# Antibody Fv design against a UspA domain-containing protein

The target was a UspA domain-containing protein from Veillonellaceae.

Target sequence: MLKYKKILVPYDGSDHAKKALLHAIDLAKAGDGTTLYIASVCNMVSAMSNFDQVSIAEGCLTTKLSEDLEEQCKDDLKEAAAMIPEGVAHEELYEVGSPGPVLLNMAEEKGCDLVVMGSRGLGPLKGIFMGSVSSYMVSRSKCPVLIVK

Starting Fv, with the heavy (H:) and light (L:) chains each numbered sequentially: VH: DVQLQESGPSLVKPSQTLSLTCSVTGDSSSIPILSWIRKFPGNRLEYMGYVAYNGNTYYNPSLKSRISITRDTSKNQYYLDLNSVTTEDTATYYCANYRLDYWGQGTLVTVSA VL: DIVLTQSPATLSVTPGNSVSLSCRASQSVGSRLHWYQQKSHESPRLLIKYVRQRASGIPSRFSGSGSGTDFTLSINSVETEDFGMYFCQQSKDEPVTFGGGTKLEIK

Predicted starting complex, target first:
Amino acid sequence: MLKYKKILVPYDGSDHAKKALLHAIDLAKAGDGTTLYIASVCNMVSAMSNFDQVSIAEGCLTTKLSEDLEEQCKDDLKEAAAMIPEGVAHEELYEVGSPGPVLLNMAEEKGCDLVVMGSRGLGPLKGIFMGSVSSYMVSRSKCPVLIVK
Amino acid sequence: DVQLQESGPSLVKPSQTLSLTCSVTGDSSSIPILSWIRKFPGNRLEYMGYVAYNGNTYYNPSLKSRISITRDTSKNQYYLDLNSVTTEDTATYYCANYRLDYWGQGTLVTVSA
Amino acid sequence: DIVLTQSPATLSVTPGNSVSLSCRASQSVGSRLHWYQQKSHESPRLLIKYVRQRASGIPSRFSGSGSGTDFTLSINSVETEDFGMYFCQQSKDEPVTFGGGTKLEIK
Repeated sequence: MLKYKKILVPYDGSDHAKKALLHAIDLAKAGDGTTLYIASVCNMVSAMSNFDQVSIAEGCLTTKLSEDLEEQCKDDLKEAAAMIPEGVAHEELYEVGSPGPVLLNMAEEKGCDLVVMGSRGLGPLKGIFMGSVSSYMVSRSKCPVLIVK
Repeated sequence: DVQLQESGPSLVKPSQTLSLTCSVTGDSSSIPILSWIRKFPGNRLEYMGYVAYNGNTYYNPSLKSRISITRDTSKNQYYLDLNSVTTEDTATYYCANYRLDYWGQGTLVTVSA
Repeated sequence: DIVLTQSPATLSVTPGNSVSLSCRASQSVGSRLHWYQQKSHESPRLLIKYVRQRASGIPSRFSGSGSGTDFTLSINSVETEDFGMYFCQQSKDEPVTFGGGTKLEIK
């Protein structure tokens, strides 16, 4: 049995992310001293269709929009924490930014030895086998990446 | 897809316990926190509380001594119990997810003698 | 509890015209202010989350604005399917609370 000590789990509230978190919880239970790092990264680009096009076009990815997305990230993490049983060590991480680069940096800074993530997120990925973030992590991560379908 | 469906009696007598069930069909891992909300005559909405997958609960202080929200992991069902009801508890009762972006269809419960 | 006050209570509009619905909070809710539509015999439907983010499938004629304590839902060029009740909801503090609603009806 492979044993992992620090597992990064990207979480965006999608069904794929929830399944990935459940798998990561199982790995942590089987491990010895394993910590889950639940990571929420709010991507302004993926939310563009939900925003006023004038605000986006003016380059007003302002402090206000960033603050709004931070609150959403924190709420995503609260939801994720509700899935984690007592006795499973975990830490919540959040950042507004580009998911791929941010997740890579989080994994490196925490010294993660595994990334467990869904094949797709919340975006309009109908008919696509893997989303852009999962593809990015598979191609760029220095540690193993477990894709949960 | 996940679907939420409320069920239970449509009529309850004063002083009795109102007991409702929320059944989840589809992938129940999509609902880590299940909430109950009610809508009174006159369109006032009230958040009642939740139960989380890890067993934690939250109850609105206005209902704290009367409310219990539980789940049955084997049946994919969630339960609302509201004790000592009065006619003021007449409302449409909804279950919903934590974010309140998935709602059941609601069930009207009338409390009358 | 954070009280949300919606105005007006009823808003009559001719289809094609634009309207604005107000929600005022008793204390700051930051960006944790959301809007719902509820038509007769239906469950509430999320329209706008976090002040200005449209929920999935919501037409672009719906938009939200505001901050802190004063919030607005705008509907540009109201369509006949838009008539019904509109509620604001805050998620800053528990218990989450809803406004009293604005009824949007045909003039």

All structures and binding effects described here were predicted by computation, and none was measured experimentally.

## CDR-L2 and CDR-H2

Trial 1 made the change L:Arg52His, which left predicted affinity about level with the baseline, at this point the starting design. The arginine in CDR-L2 had formed a salt bridge with target Asp68 (residues without a prefix belong to the target). Histidine instead packed against Phe51, and H:Ala52 gained contact with Ala82. The new packing may have offset the lost charge pair, and the change was not kept.

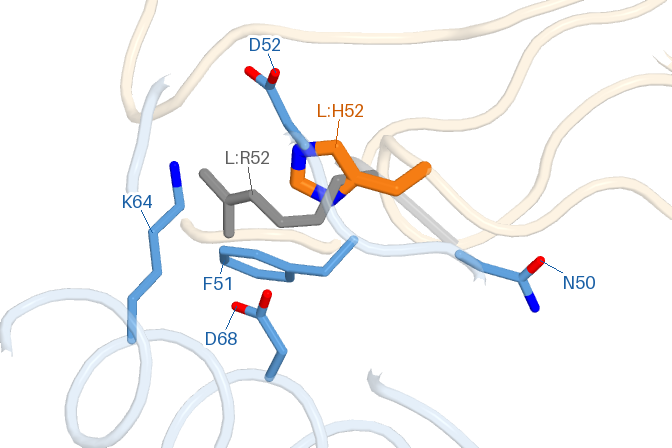
L:Arg52His is shown near target Phe51, Lys64 and Asp68, with the old side chain in gray, the new one in orange and target residues in blue. Each close-up shows one of several predicted models, with close polar atoms joined by dashes; the text follows the consensus of the predictions, so the two can differ.

In trial 2, H:Tyr53Asn made no appreciable difference to predicted binding. Neither the tyrosine nor the asparagine at this CDR-H2 position held a steady contact with the target, so the baseline stood.

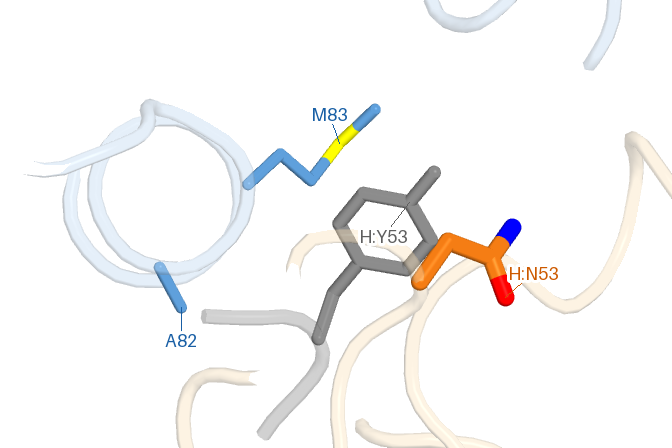
H:Tyr53Asn is shown with target Ala82 and Met83.

## CDR-H1 and the other loops

Trial 3 combined H:Ser30Asp, H:Tyr98Ile and L:Arg54Lys, and predicted affinity held steady. Aspartate in CDR-H1 gave up the serine's hydrogen bonds to target Asp15 and Lys18, and H:Asp27 lost its salt bridge to Lys19. Position H:98 in CDR-H3 only grazed the target with either side chain. In CDR-L2, a backbone-to-backbone hydrogen bond with Asn50 gave way to a lysine that packed on Asn50 and bonded to its backbone, while H:Ala52 gained contact with Ala82. Gains and losses may have canceled, and none of the changes was retained.

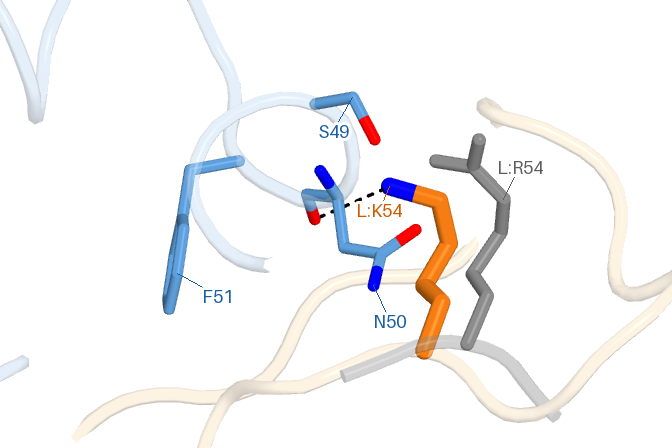
L:Arg54Lys is shown beside target Ser49, Asn50 and Phe51.

With H:Ser30Arg, H:Pro32Ile and H:Tyr50Leu, the design in trial 4 was predicted to bind more weakly. Arginine replaced the serine's hydrogen bonds with packing and a salt bridge to target Asp15. Isoleucine lay against Lys18 and Met83, as proline had, and H:50 in CDR-H2 had no stable target contact before or after. These contacts did not explain the decline, and the set was discarded.

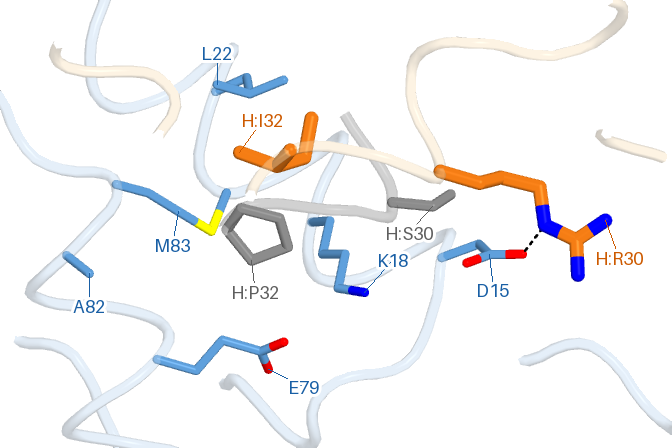
H:Pro32Ile and H:Ser30Arg are shown with target residues including Asp15, Lys18 and Met83.

Trial 5 introduced H:Pro32Asp, L:Ser31His and L:Ser91Lys, and predicted affinity fell sharply. Aspartate formed a salt bridge with target Lys18 but lost the proline's packing on Lys18 and Met83, and the link between H:Asp27 and Lys19 disappeared. Histidine in CDR-L1 kept a backbone hydrogen bond to Glu71 and packed there, but lost the serine's hydrogen bond and packing with Asp68. Lysine in CDR-L3 made no steady contact, where serine had brushed Asp75. The losses at Met83 and Asp68 were plausible causes, though they could not be separated, and the baseline was unchanged.

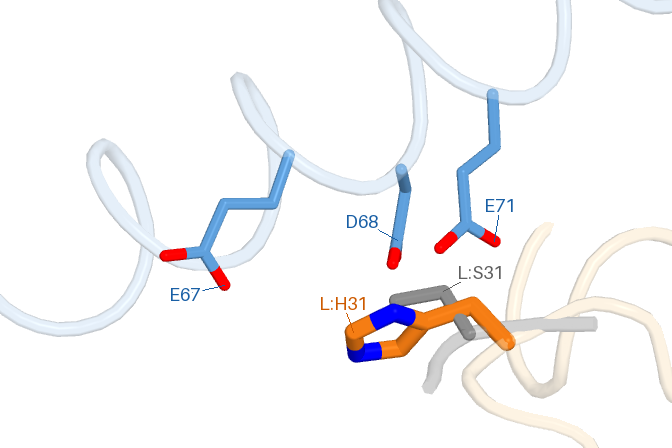
L:Ser31His is shown with target Glu67, Asp68 and Glu71.

H:Ser29Glu, in trial 6, had little effect on predicted affinity. The serine had made only glancing contact with target Lys18 and Lys19. Glutamate packed against Lys19 but formed no salt bridge despite the opposite charges, and it was not adopted.

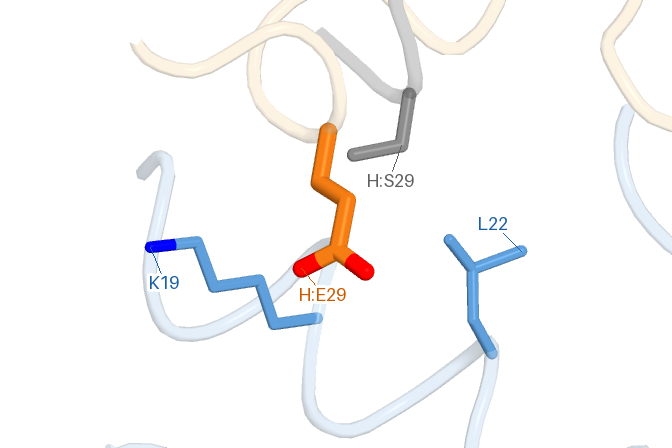
H:Ser29Glu is shown near target Lys19 and Leu22.

## The heavy chain around target Glu79

Trial 7 tested H:Tyr98Leu alone, and the design was predicted to bind about as tightly as the baseline. Tyrosine had only skimmed target Lys78, whereas leucine packed on Glu79, and L:Arg52 gained contact with Lys64. The aromatic ring apparently contributed little in this pose, but leucine offered no clear advantage, so tyrosine stayed.

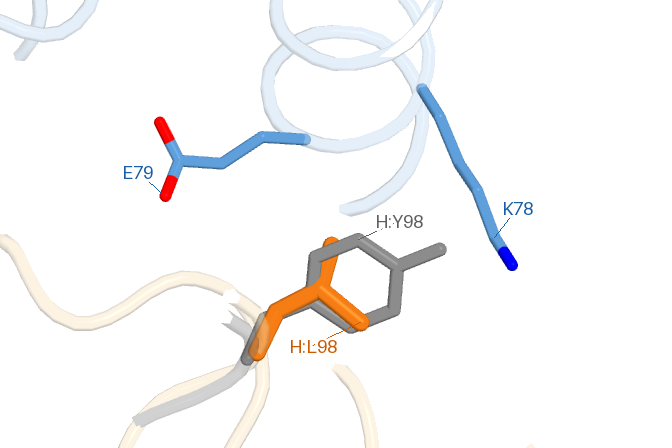
H:Tyr98Leu is shown with target Lys78 and Glu79.

In trial 8, H:Ile33Leu raised predicted affinity. Isoleucine in CDR-H1 had packed on target Glu79, while leucine packed on Ala82, as H:Ala52 now also did. The H:Asp27 salt bridge and the H:Ser30 hydrogen bonds were lost. Moving the branch point of the side chain may have let the heavy chain settle against the small, nonpolar Ala82, outweighing those polar losses. This design became the baseline.

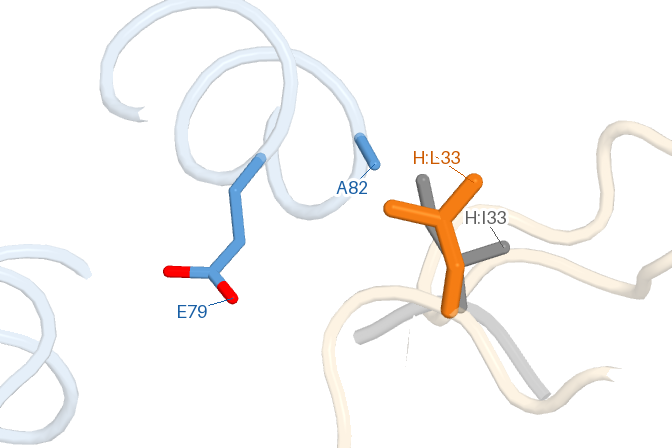
H:Ile33Leu is shown with target Glu79 and Ala82.

Trial 9 added H:Pro32Ala, and predicted affinity rose again. Proline had packed on target Lys18, Glu79 and Met83, and alanine kept the contacts with Glu79 and Met83. H:Asp27 regained its salt bridge to Lys19, H:Ser30 regained its hydrogen bond to Asp15, and H:Tyr98 formed a hydrogen bond to the backbone of Asp75, although H:Leu33 lost its packing on Ala82. A small residue without proline's ring constraint may have allowed the heavy-chain loops to seat better. The change joined H:Leu33 in the baseline.

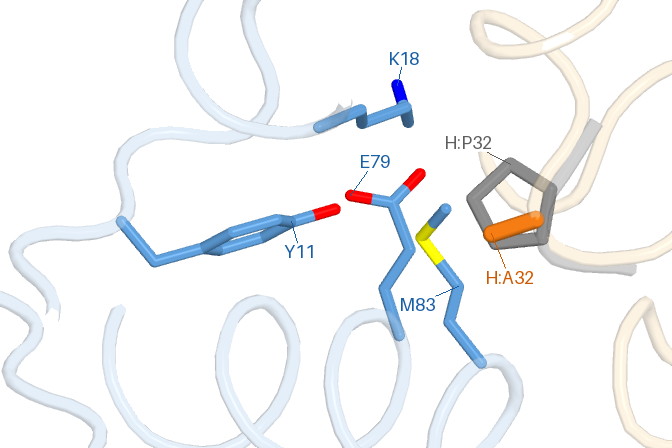
H:Pro32Ala is shown among target Tyr11, Lys18, Glu79 and Met83.

## The light-chain loops

Trial 10 combined H:Ala32Glu, L:Ser31Leu and L:Arg32His, and the design was predicted to bind far more weakly. No reliable pose emerged, so the new contacts could not be described. In the baseline, H:Ala32 had packed on target Glu79 and Met83, L:Ser31 had hydrogen-bonded to Asp68, and L:Arg32 had formed salt bridges with Glu71 and Asp75. Adding an acid near Glu79 while removing a hydroxyl and a positive charge probably suited this acidic helix poorly. No single change could be blamed, and all were dropped.

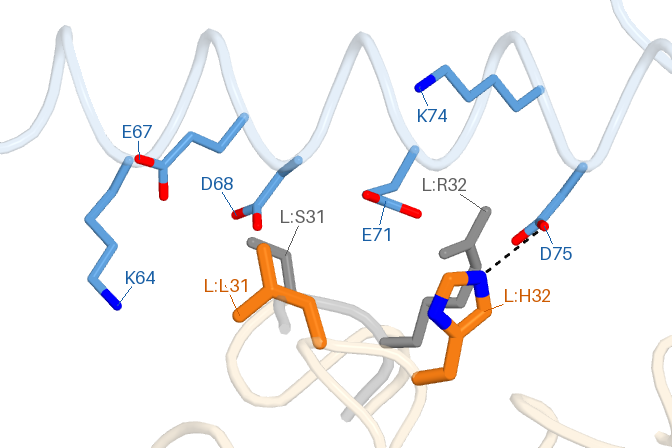
L:Arg32His and L:Ser31Leu are shown with target residues including Asp68, Glu71 and Asp75.

Predicted affinity was essentially unchanged by L:Ala55Val in trial 11. Neither side chain at this CDR-L2 position made a lasting target contact, and alanine was retained.

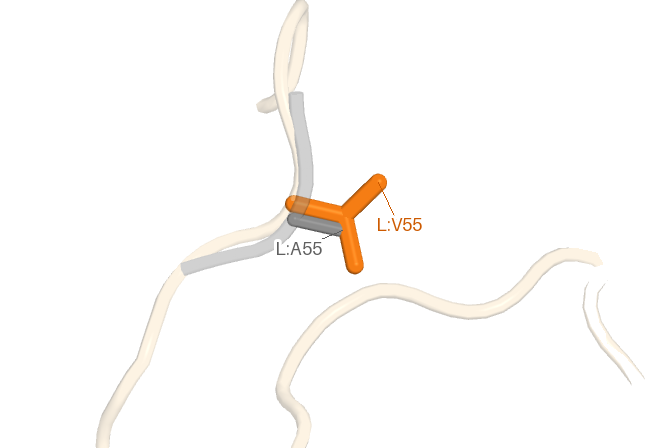
L:Ala55Val is shown with no target residue close enough to be drawn.

Trial 12 brought together L:Gln53Arg, L:Glu94Tyr and L:Val96Leu, giving a design predicted to bind more tightly. In CDR-L2, arginine kept the glutamine's hydrogen bond to target Gln72 and exchanged packing on Phe51 for packing on Leu65 and Leu69. In CDR-L3, tyrosine gave up the glutamate's salt bridge to Lys78 without a replacement, and L:96 had no steady contact with either side chain. H:Tyr98 also gained packing on Asp75. Arginine's long aliphatic stem against the leucines was a plausible source of the gain, but it was not tested alone. All three changes entered the baseline.

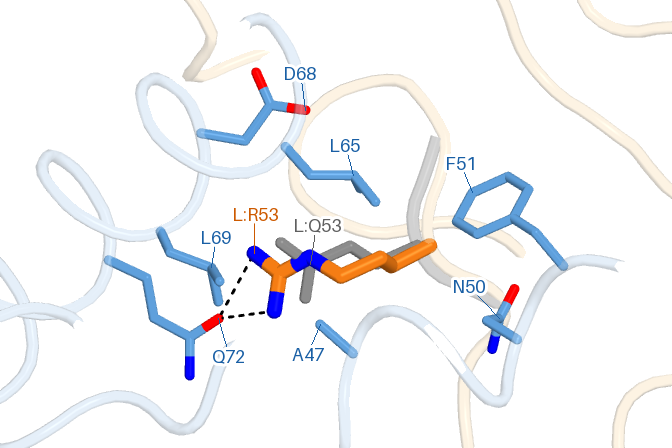
L:Gln53Arg is shown with target residues including Phe51, Leu65, Leu69 and Gln72.

## Heavy- and light-chain contacts along the target helices

Trial 13 repeated H:Tyr98Leu on the updated baseline, and predicted affinity fell steeply. The tyrosine now hydrogen-bonded to the backbone of target Asp75 and packed on Asp75 and Glu79, whereas leucine kept only the Glu79 contact. Also lost were the H:Arg99 hydrogen bond to the Asp12 backbone, L:Arg53 packing on Leu69 and the L:Arg54 backbone hydrogen bond to Asn50. The contrast with trial 7 suggested that the ring and hydroxyl mattered only once the pose brought them against Asp75. Tyrosine was kept.

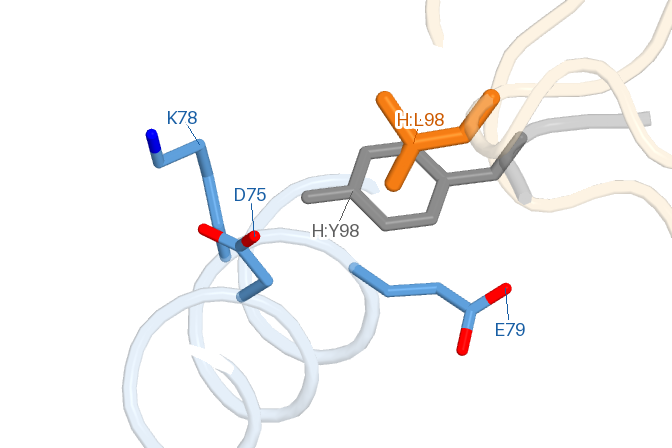
H:Tyr98Leu is shown with target Asp75, Lys78 and Glu79.

In trial 14, H:Tyr53Phe, H:Tyr98Leu and L:Ser31Gly together produced a large drop in predicted affinity. H:Tyr53 had by now come to pack on target Leu22 and Met83, with a backbone-to-backbone hydrogen bond to Ala82, and phenylalanine preserved all of this. Leucine again lost the Asp75 contacts, and glycine lost those with Asp68. H:Asn54, H:Arg99 and L:Arg32 also lost contacts with Ala81, Asp12 and Asp75, respectively. Because H:Tyr98Leu alone had caused a large fall, the effects of the other changes remained uncertain. The baseline stood.

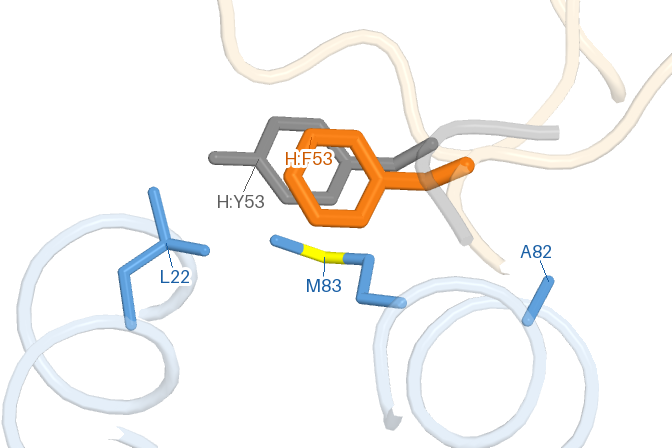
H:Tyr53Phe is shown with target Leu22, Ala82 and Met83.

L:Ser31Lys, tested alone in trial 15, was predicted to weaken binding greatly. Lysine replaced the serine's hydrogen bond and packing at target Asp68 with a salt bridge and kept the backbone hydrogen bond to Glu71. Although L:Tyr50 gained packing on Glu71, L:Arg32 lost packing on Asp75, L:Arg52 on Lys64, and H:Arg99 lost its bond to Asp12. A close fit by a short polar side chain seemed more valuable here than opposite charge, consistent with the falls in the designs carrying histidine, leucine or glycine. Serine remained.

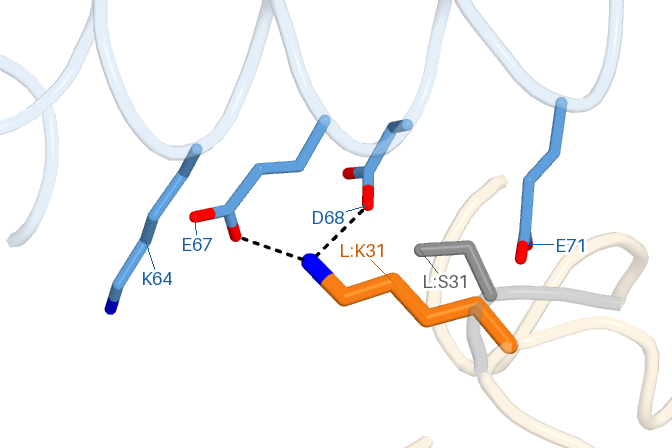
L:Ser31Lys is shown with target Lys64, Glu67, Asp68 and Glu71.

Trial 16 made the change H:Ser30Tyr, with no clear shift in predicted affinity. In this baseline the serine only grazed target Lys18, whereas tyrosine packed on Lys18, Lys19 and Leu22. The contacts did not explain why this extra packing brought no gain, and the change was not kept.

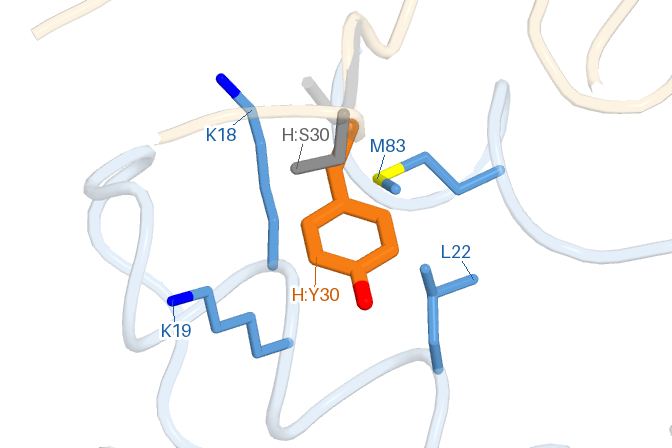
H:Ser30Tyr is shown with target Lys18, Lys19, Leu22 and Met83.

## The complete interface

The best design came from trial 12 and carried H:Pro32Ala, H:Ile33Leu, L:Gln53Arg, L:Glu94Tyr and L:Val96Leu. It was predicted to bind far more tightly than the starting design, and its interface was modelled with confidence.

Final sequence: VH: DVQLQESGPSLVKPSQTLSLTCSVTGDSSSIALLSWIRKFPGNRLEYMGYVAYNGNTYYNPSLKSRISITRDTSKNQYYLDLNSVTTEDTATYYCANYRLDYWGQGTLVTVSA VL: DIVLTQSPATLSVTPGNSVSLSCRASQSVGSRLHWYQQKSHESPRLLIKYVRRRASGIPSRFSGSGSGTDFTLSINSVETEDFGMYFCQQSKDYPLTFGGGTKLEIK

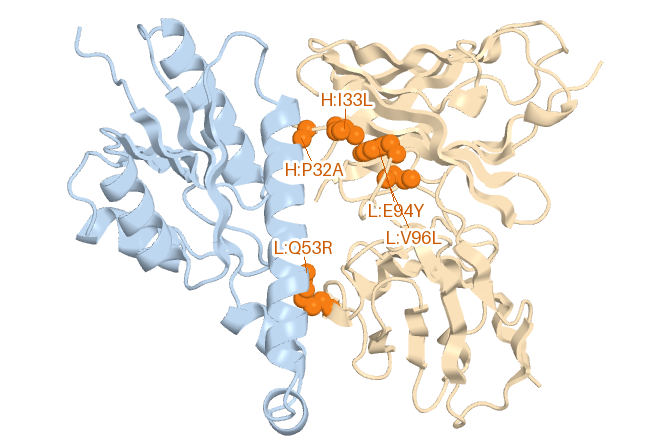
The whole final complex is shown with the target in pale blue, the binder in pale orange and the side chains that differ from the start as orange spheres.

## What the predictions favor

The predictions favored a binder that met the acidic helix from target Asp68 to Glu79 with both positive charges and closely fitted hydroxyl groups. L:Arg32 paired with Glu71 and Asp75, H:Arg99 with Asp76 and Glu79, and L:Arg52 with Asp68, although histidine at L:52 had been tolerated in the starting design. L:Ser31 hydrogen-bonded to Asp68, while L:Tyr50 and H:Tyr98 bonded to and packed on Asp75. Single changes gave the strongest support to serine at L:31 and, in the final pose, tyrosine at H:98; H:Arg99 and L:Tyr50 were never varied.

Nonpolar packing flanked this polar center. On one side, the predictions favored a small alanine at H:32 against target Met83 and leucine at H:33, with H:Ala52, an aromatic H:53 and H:Asn54 covering Leu22 and the stretch from Ala81 to Ile84. On the other, the long side chain of L:Arg53 lay on Leu65 and Leu69 while bonding to Gln72, and L:Arg54 held Asn50.

The predictions argued against replacing L:Ser31 or removing the tyrosine at H:98 once it engaged Asp75. Larger or acidic residues at H:32 and the loss of L:Arg32 also appeared unfavorable, though only in combined changes. New salt bridges at H:30, H:32 and L:31 all occurred in designs predicted to bind more weakly, so an added charge pair was no substitute for preserving the fit of the surrounding loops.